The target is a UPF0033 domain-containing protein from Aquificota, possibly a single domain of it.

Target sequence: MGRVIRLDVRDMEPPQPLVEISRRLGELEEGDRLEVLGSRPFVNLIPRLEELGFKYSIEEVEEGYLLTVER

Starting nanobody (VHH) sequence: QVQLVESGGGLVQAGGSLRLSCAASGRTSDIFAFGWFRQAPGKEREFVAVVVAAFFIIDYAHSVKGRFTISRDNAKNTVYLQMNSLKPEDTAVYYCAVALKWSQSSEFDYWGQGTQVTVSS

The predicted pose of the binder on its target:
């Protein structure tokens, strides 16, 4: 069973959300899941997640957008 | 300990292009991300572009998206900012900055001295 790493970037100004998400991606191991709550869709991040082989989903939720990433 | 030197600034007509360079030296293996920021007279410093070195993840400020391109030469520890379709409102001192791998914050740890970009109408 892996860890679930949760990050809330709704109160951050660019480029802080990207830097924080990237730090957490670097900590992610097999079986871990990263959950990121943001104010906007993560559309600029998607091509890199795909290129790097991460599994991901983006869901609009009541509080904003939830990005889920797995190795 | 990282030192950053910007170059490539200058005077250019609106609609023109410039390419800024930022050469990093010192403990460059500690760099996690490179950023470009700018500050116009009487305004606060603002974000322009960022690249996360390990994942090659890039983002831009809305005001420069589609006109500016950040790129990196890993072999030279140099990051570039290609600025196209320049406007008078792009006039500012442009700063290169780095965030370290060990930093516990999203803030940038080392900053260059800046290079002036002036766009005349």
């Amino acid at each position: 069973m892996g860890r679930v790493i949760r990050l809330d970037v709704r109160d951050m100004e660019p480029p802080q959300p990207l830097v924080e998400i990237s730090r957490r991606l670097g900590e992610l191991e097999e079986g871990d899941r990263l959950e990121v709550l943001g104010s906007r869709p993560f559309v600029n991040l998607i091509p890199r997640l795909e290129e790097l082989g991460f599994k991901y989903s983006i869901e609009e939720v009541e509080e904003g957008y939830l990005l889920t990433v797995e190795r | 300990q990282v030192q950053l030197v910007e170059s490539g600034g200058g005077l250019v007509q609106a609609g023109g292009s410039l390419r800024l360079s930022c050469a990093a030296s010192g403990r460059t293996s500690d760099i996690f991300a490179f950023g470009w920021f700018r500050q116009a007279p009487g305004k606060e410093r603002e974000f322009v572009a960022v690249v996360v070195a390990a994942f090659f993840i890039i983002d831009y400020a809305h005001s420069v998206k589609g006109r500016f391109t950040i790129s990196r030469d890993n072999a030279k520890n140099t990051v570039y900012l290609q600025m196209n379709s320049l406007k008078p409102e792009d006039t500012a001192v442009y700063y290169c900055a780095v965030a370290l791998k060990w930093s516990q914050s999203s803030e940038f740890d080392y900053w260059g001295q800046g290079t002036q970009v002036t766009v005349s109408s």

All structures and binding outcomes described here were predicted by computation rather than measured.

The first swap was I57L in the binder's CDR2, where isoleucine rested against the target's helical residues L18, L45 and R48. I57L was likely an improvement in predicted binding, and this variant became the parent, the design on which further swaps were made. Leucine kept the same partners, while binder F55 gained contact with target F54. Moving the side-chain branch away from the backbone may have let the loop settle more comfortably on this largely nonpolar surface.

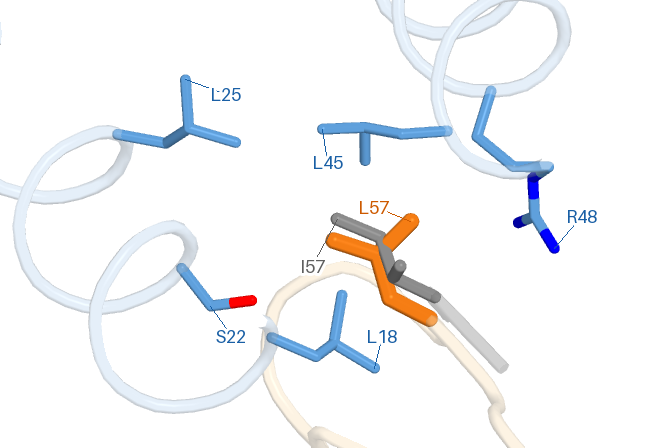
I57L beside target L18, S22, L25, L45 and R48, with the old side chain in gray, the new one in orange and target residues in blue. Throughout, dashed lines are the polar contacts of just the one model drawn; a bond that most other predictions lack is treated as absent in the text.

V52I lengthened a CDR2 valine that lay against target L18 and S22. I'd call it neutral for predicted binding, and the parent stayed. Isoleucine also reached target V19, but binder S106 lost its contact with target Q16 and its backbone hydrogen bond to target E20, so gain and loss may have cancelled.

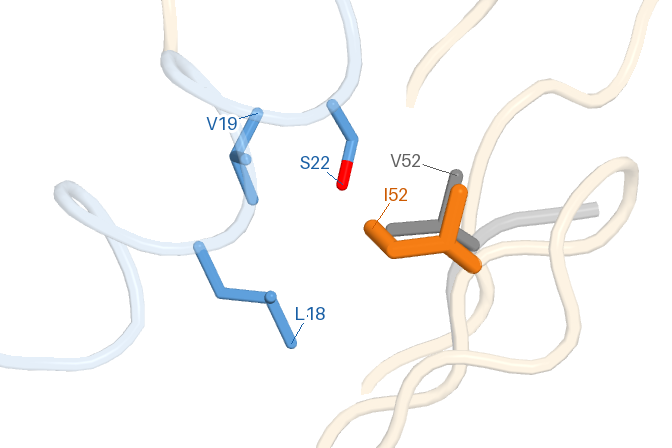
V52I with target L18, V19 and S22.

L100F changed a CDR3 leucine whose backbone hydrogen-bonded to target R23. The modelled interaction was essentially unaffected, and the swap was dropped. The bond survived, as might be expected of one that needs no particular side chain. Binder F108 picked up target V19, while binder F55 let go of target F54.

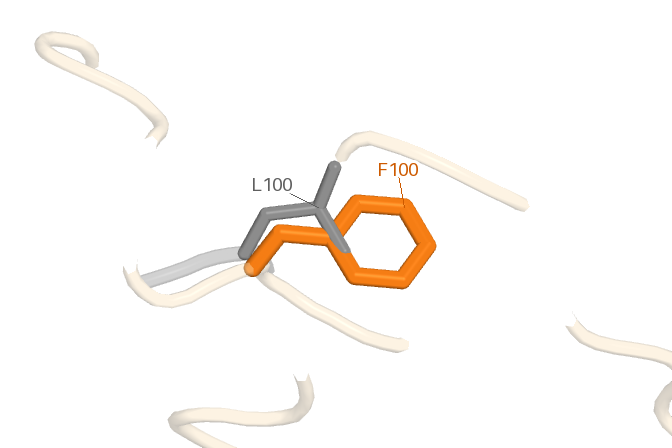
L100F, with no target residue near enough to be drawn.

F55L/S103N altered two loops. In CDR2, F55 had covered target S22, L25, G26, L52 and F54, while S103 in CDR3 only grazed target R23. The predicted outcome was a decline in binding, and neither swap was kept. Leucine no longer reached target G26 or F54, though its backbone bonded to target R48, and that of N103 to target R23. Losing the broad ring was a plausible cause, but the pairing left the blame uncertain.

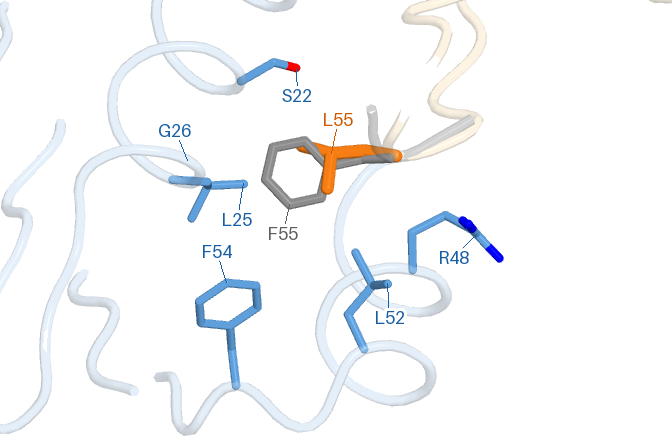
F55L among target S22, L25, G26, R48, L52 and F54.

D59L removed the charge from a CDR2 aspartate that had only marginal contact with target P14 and L18. When it was introduced, the complex was predicted to be far weaker, so aspartate stayed. Leucine settled against target P15, and binder F55 lost target F54. Those small shifts did not explain so large a drop, though the site may have needed a polar or acidic group.

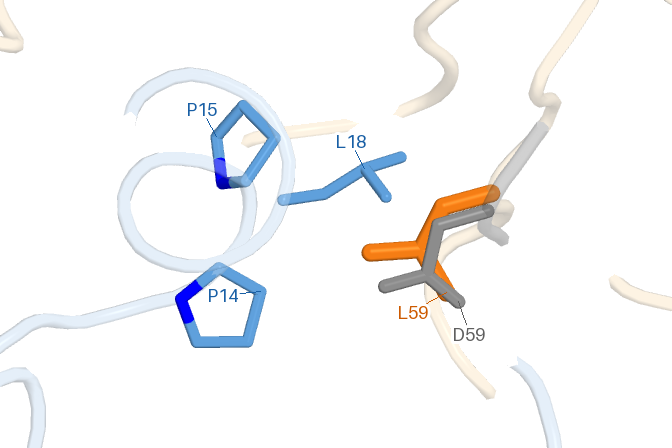
D59L near target P14, P15 and L18.

F56Y added a hydroxyl to a CDR2 ring with no consistent partner on the target. Computed binding was left about where it had been, and the parent was retained. Tyrosine formed a hydrogen bond to target R48, but through its backbone, so the hydroxyl apparently had little to contribute.

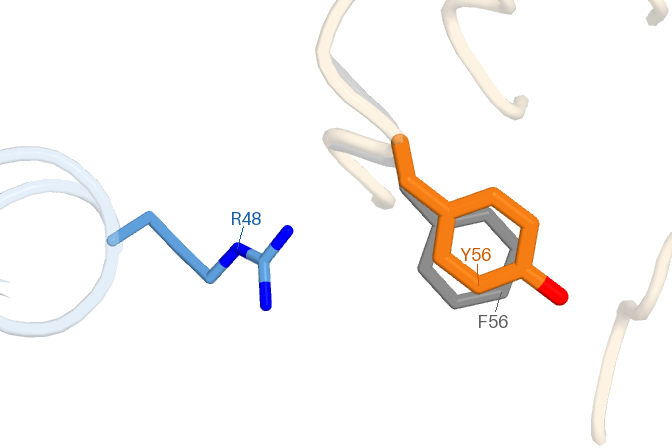
F56Y next to target R48.

V52I/A99L enlarged both the CDR2 valine lying on target L18 and S22 and a CDR3 alanine that just brushed target R23. The pair was likely an improvement in predicted binding, and it became the parent. Both new side chains reached target V19, and binder F56 came against target R48, although binder S106 lost its contacts with target E20. Since V52I alone had been neutral in the same parent, the gain appeared to need A99L, by itself or together with I52. Better burial of the target's hydrophobic V19 was the probable reason.

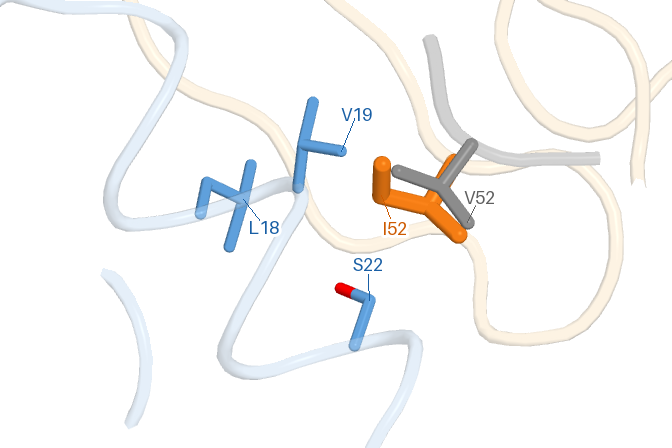
The V52I swap of V52I/A99L, with target L18, V19 and S22.

F56G removed the CDR2 side chain that now leaned on target R48. I'd call F56G a winner for predicted binding, and it was carried forward. Glycine hardly touched that arginine, but binder D59 gained a salt bridge with target R40. With phenylalanine and tyrosine having performed alike, the ring seemed dispensable, and glycine's backbone freedom may have let the loop place its other residues better.

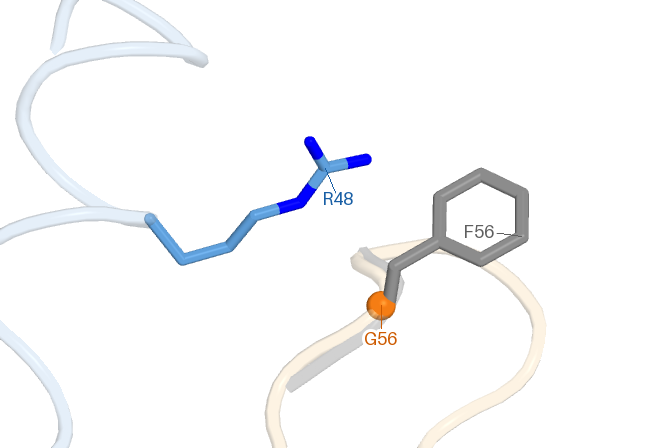
F56G next to target R48.

F55E put an acid in place of the CDR2 ring that spanned target S22, L25, G26, L52 and F54, at a position whose backbone bonded to target R48. The modelled interaction suffered badly, and the swap was discarded. Glutamate kept only the backbone bond and the contact with target L52, and binder I58 lost its backbone hydrogen bond to target N44. A carboxylate is costly to strip of water, and this mostly nonpolar patch probably offered little in return.

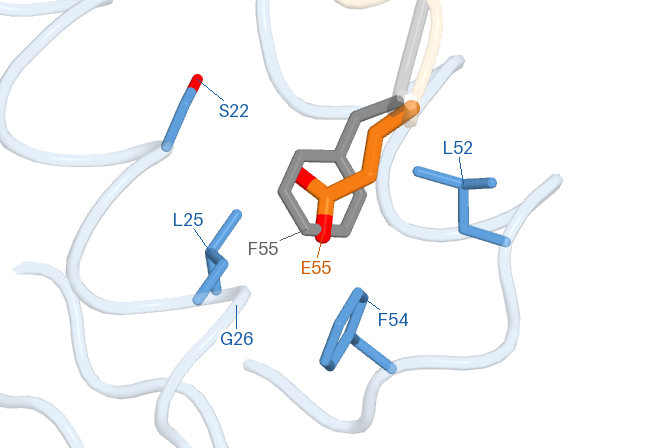
F55E among target S22, L25, G26, L52 and F54.

I52R/S103Y replaced the CDR2 isoleucine seated on target L18, V19 and S22, along with the CDR3 serine whose backbone by now bonded to target R23. The outcome was a steep decline in predicted binding, and the parent stood. The variant could not be placed reliably on the target, so its contacts were unknown. A long, charged arginine in a snug hydrophobic site was the natural suspect, but the tyrosine could not be cleared.

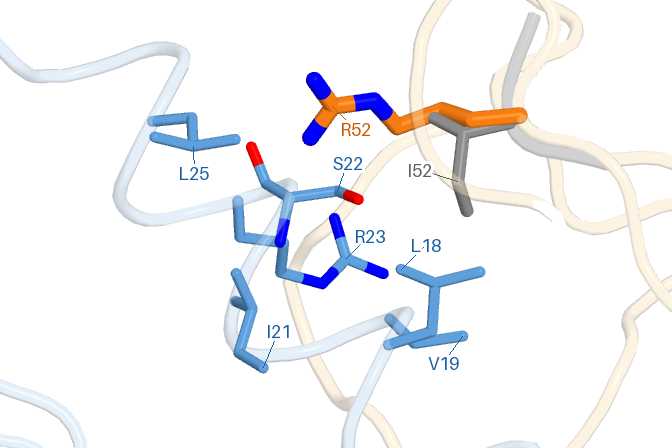
I52R, with the variant laid onto the parent's pose, beside target L18, V19, I21, S22, R23 and L25.

F55L/L57F exchanged ring and leucine within CDR2. F55 had covered target S22, L25, G26, L52 and F54, and L57 had touched target L18, L45 and R48. With both swaps in, the complex was predicted to be about as tight as before, and they were not adopted. L55 held on to target S22 and L52 and the backbone bond to R48, while F57 added target L25, L49 and L52 to its position's contacts. The new ring may have made up for the old one by covering some of the same surface.

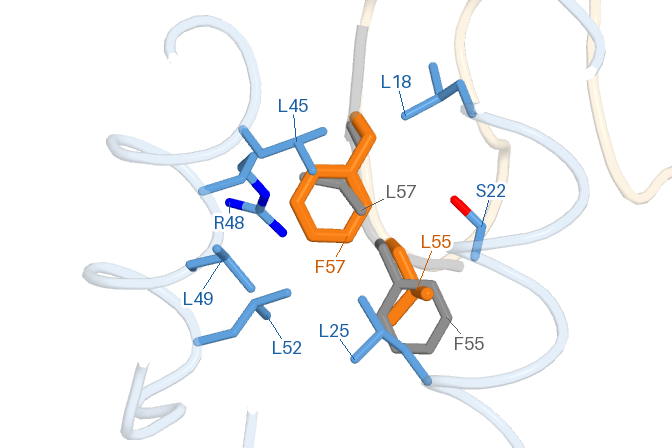
F55L/L57F with target L18, S22, L25, L45, R48, L49 and L52.

L57F was then examined alone, again replacing the leucine on target L18, L45 and R48. Predicted binding was essentially unaffected by it, and leucine stayed. The ring kept those partners and added target L25 and L49, so wider contact did not itself bring a gain. With binder F55 already covering target L25, the extra reach may have been partly redundant.

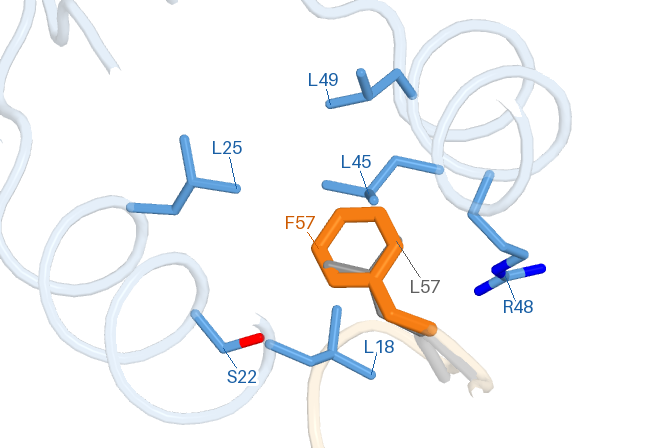
L57F with target L18, S22, L25, L45, R48 and L49.

I58T put a smaller, polar side chain on a CDR2 residue that met target N44 through a backbone hydrogen bond. For computed binding it was likely a wash, and it was not kept. Threonine made the same bond, which suggested that the main chain did the work here.

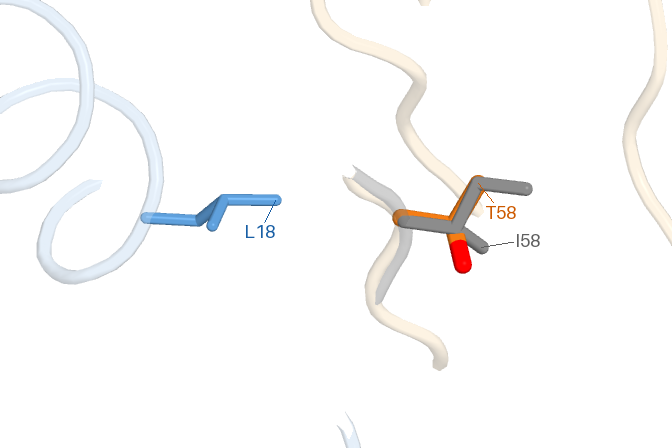
I58T near target L18.

I52F brought an aromatic ring to the CDR2 position resting on target L18, V19 and S22. I'd call it a loser for predicted binding, by a wide margin, and isoleucine remained. Phenylalanine touched the same residues, but binder F32 lost target V19, binder F55 lost target S22, and binder I58 lost its bond to target N44. The ring was probably too bulky and pushed its neighbors off the target.

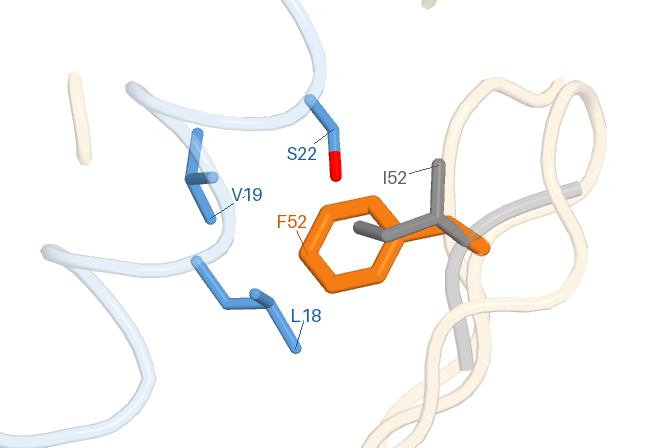
I52F with target L18, V19 and S22.

S106L replaced a small CDR3 serine that lay against target Q16. The modelled interaction suffered, and the swap was set aside. That packing gave way to a backbone hydrogen bond with the same glutamine, and the backbone of binder L100 bonded to target R23, but the link from binder I58 to target N44 disappeared. Fitting a larger, greasy side chain beside a polar residue may have shifted the binder.

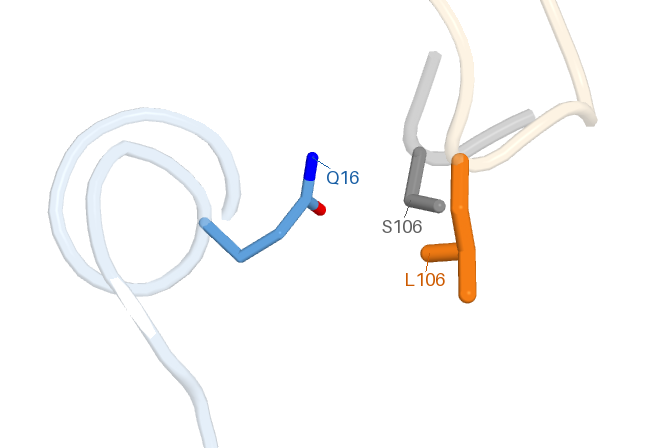
S106L beside target Q16.

L57D/D59R made two charge changes in CDR2. L57 had sat on target L18, L45 and R48, while D59 touched target L18 and paired with target R40. The predicted result was a severe decline in binding, and both were rejected. No trustworthy arrangement of the complex emerged. Either swap could have been responsible, since one put a charge on a hydrophobic patch and the other set arginine against arginine.

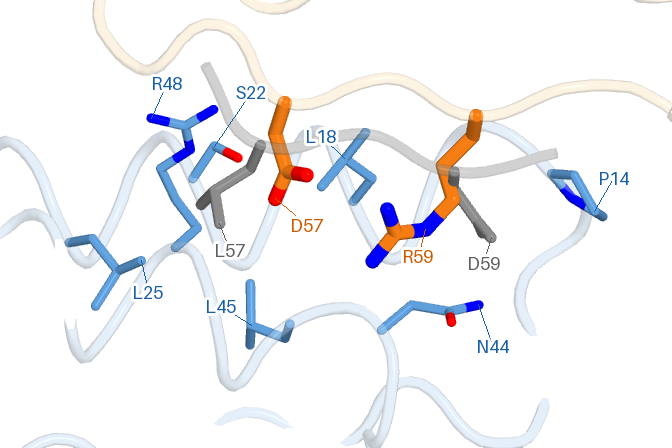
L57D/D59R with target P14, L18, S22, L25, N44, L45 and R48.

F32M/F55Y changed the CDR1 ring lying on target V19, S22 and R23 and the CDR2 ring on target S22, L25, G26, L52 and F54. When these were introduced, the computed complex was weaker, and the parent was kept. Methionine preserved its position's contacts, and framework F37 of the binder touched target P15. Tyrosine hydrogen-bonded to the backbone of target G26 instead of packing there, and lost target F54. The hydroxyl may have fitted poorly, or flexible methionine may have been a poor substitute for a ring; the variant did not separate the two.

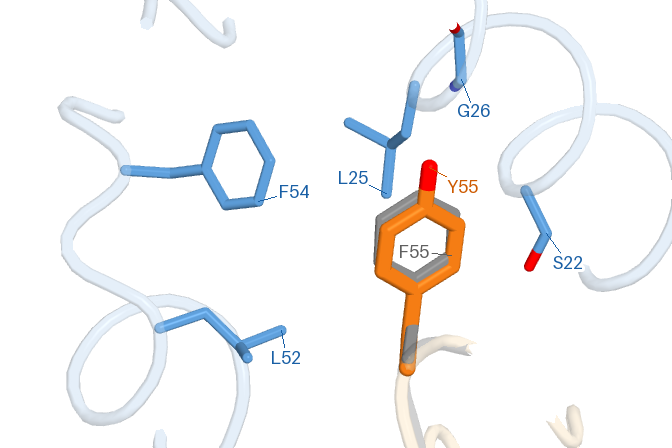
F55Y among target S22, L25, G26, L52 and F54.

I52Q/S103E put an amide in place of the CDR2 isoleucine on target L18, V19 and S22, and an acid at the CDR3 serine whose backbone bonded to target R23. Predicted binding was diminished, and the pair was not taken up. Glutamine lost target V19, while glutamate kept the backbone bond without forming a salt bridge. The backbone bonds from binder I58 to target N44 and binder K101 to target R23 vanished, although binder V50, L57 and K65 gained contacts with target L18, L49 and N44, respectively. Poorer hydrophobic cover of target V19 was a reasonable explanation, but neither swap was tested alone.

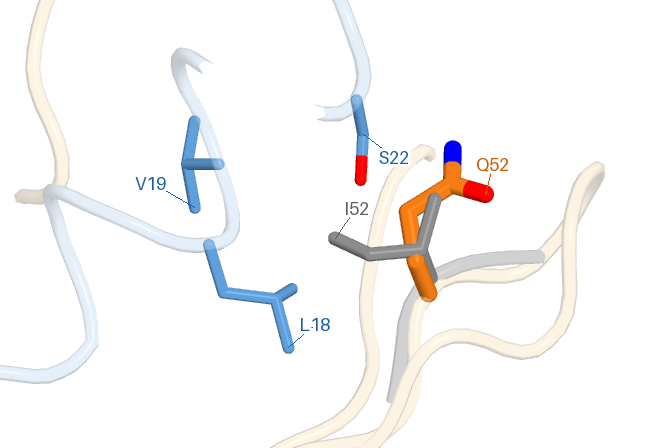
I52Q with target L18, V19 and S22.

The best design overall was V52I/F56G/I57L/A99L. It was predicted to bind far better than the starting nanobody, and its interface was modelled with confidence.

Final sequence: QVQLVESGGGLVQAGGSLRLSCAASGRTSDIFAFGWFRQAPGKEREFVAVVIAAFGLIDYAHSVKGRFTISRDNAKNTVYLQMNSLKPEDTAVYYCAVLLKWSQSSEFDYWGQGTQVTVSS

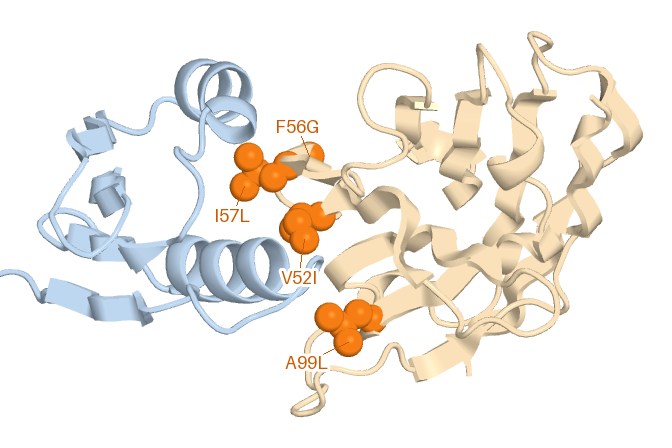
The whole final complex, with the target in pale blue, the binder in pale orange and the side chains that differ from the start as orange spheres.

The predictions favored a well-fitted hydrophobic cover over the target's helices, supplied mostly by CDR2. Binder position 55 did best with phenylalanine over target L25, G26 and L52, with leucine holding level only alongside a ring at 57. Position 57, on target L18 and L45, preferred leucine to isoleucine and accepted phenylalanine. Around target V19, medium-sized aliphatic side chains at binder 52 and 99 were favored, next to binder F32. The binder's F47, V50 and F108 lay on target P15, though none of them was varied.

Around that core, the predictions favored glycine at binder 56, aspartate at 59 facing target R40, and serine over leucine at 106. Backbone hydrogen bonds tied binder 55 to target R48, binder 58 to target N44, and binder 101 and 103 to target R23. The clearest things to avoid were an acid at binder 55, a bulky ring at 52 and replacing the aspartate at 59 with leucine. Polar or charged residues at 52 and 57 also looked unfavorable, although that evidence came only from paired swaps.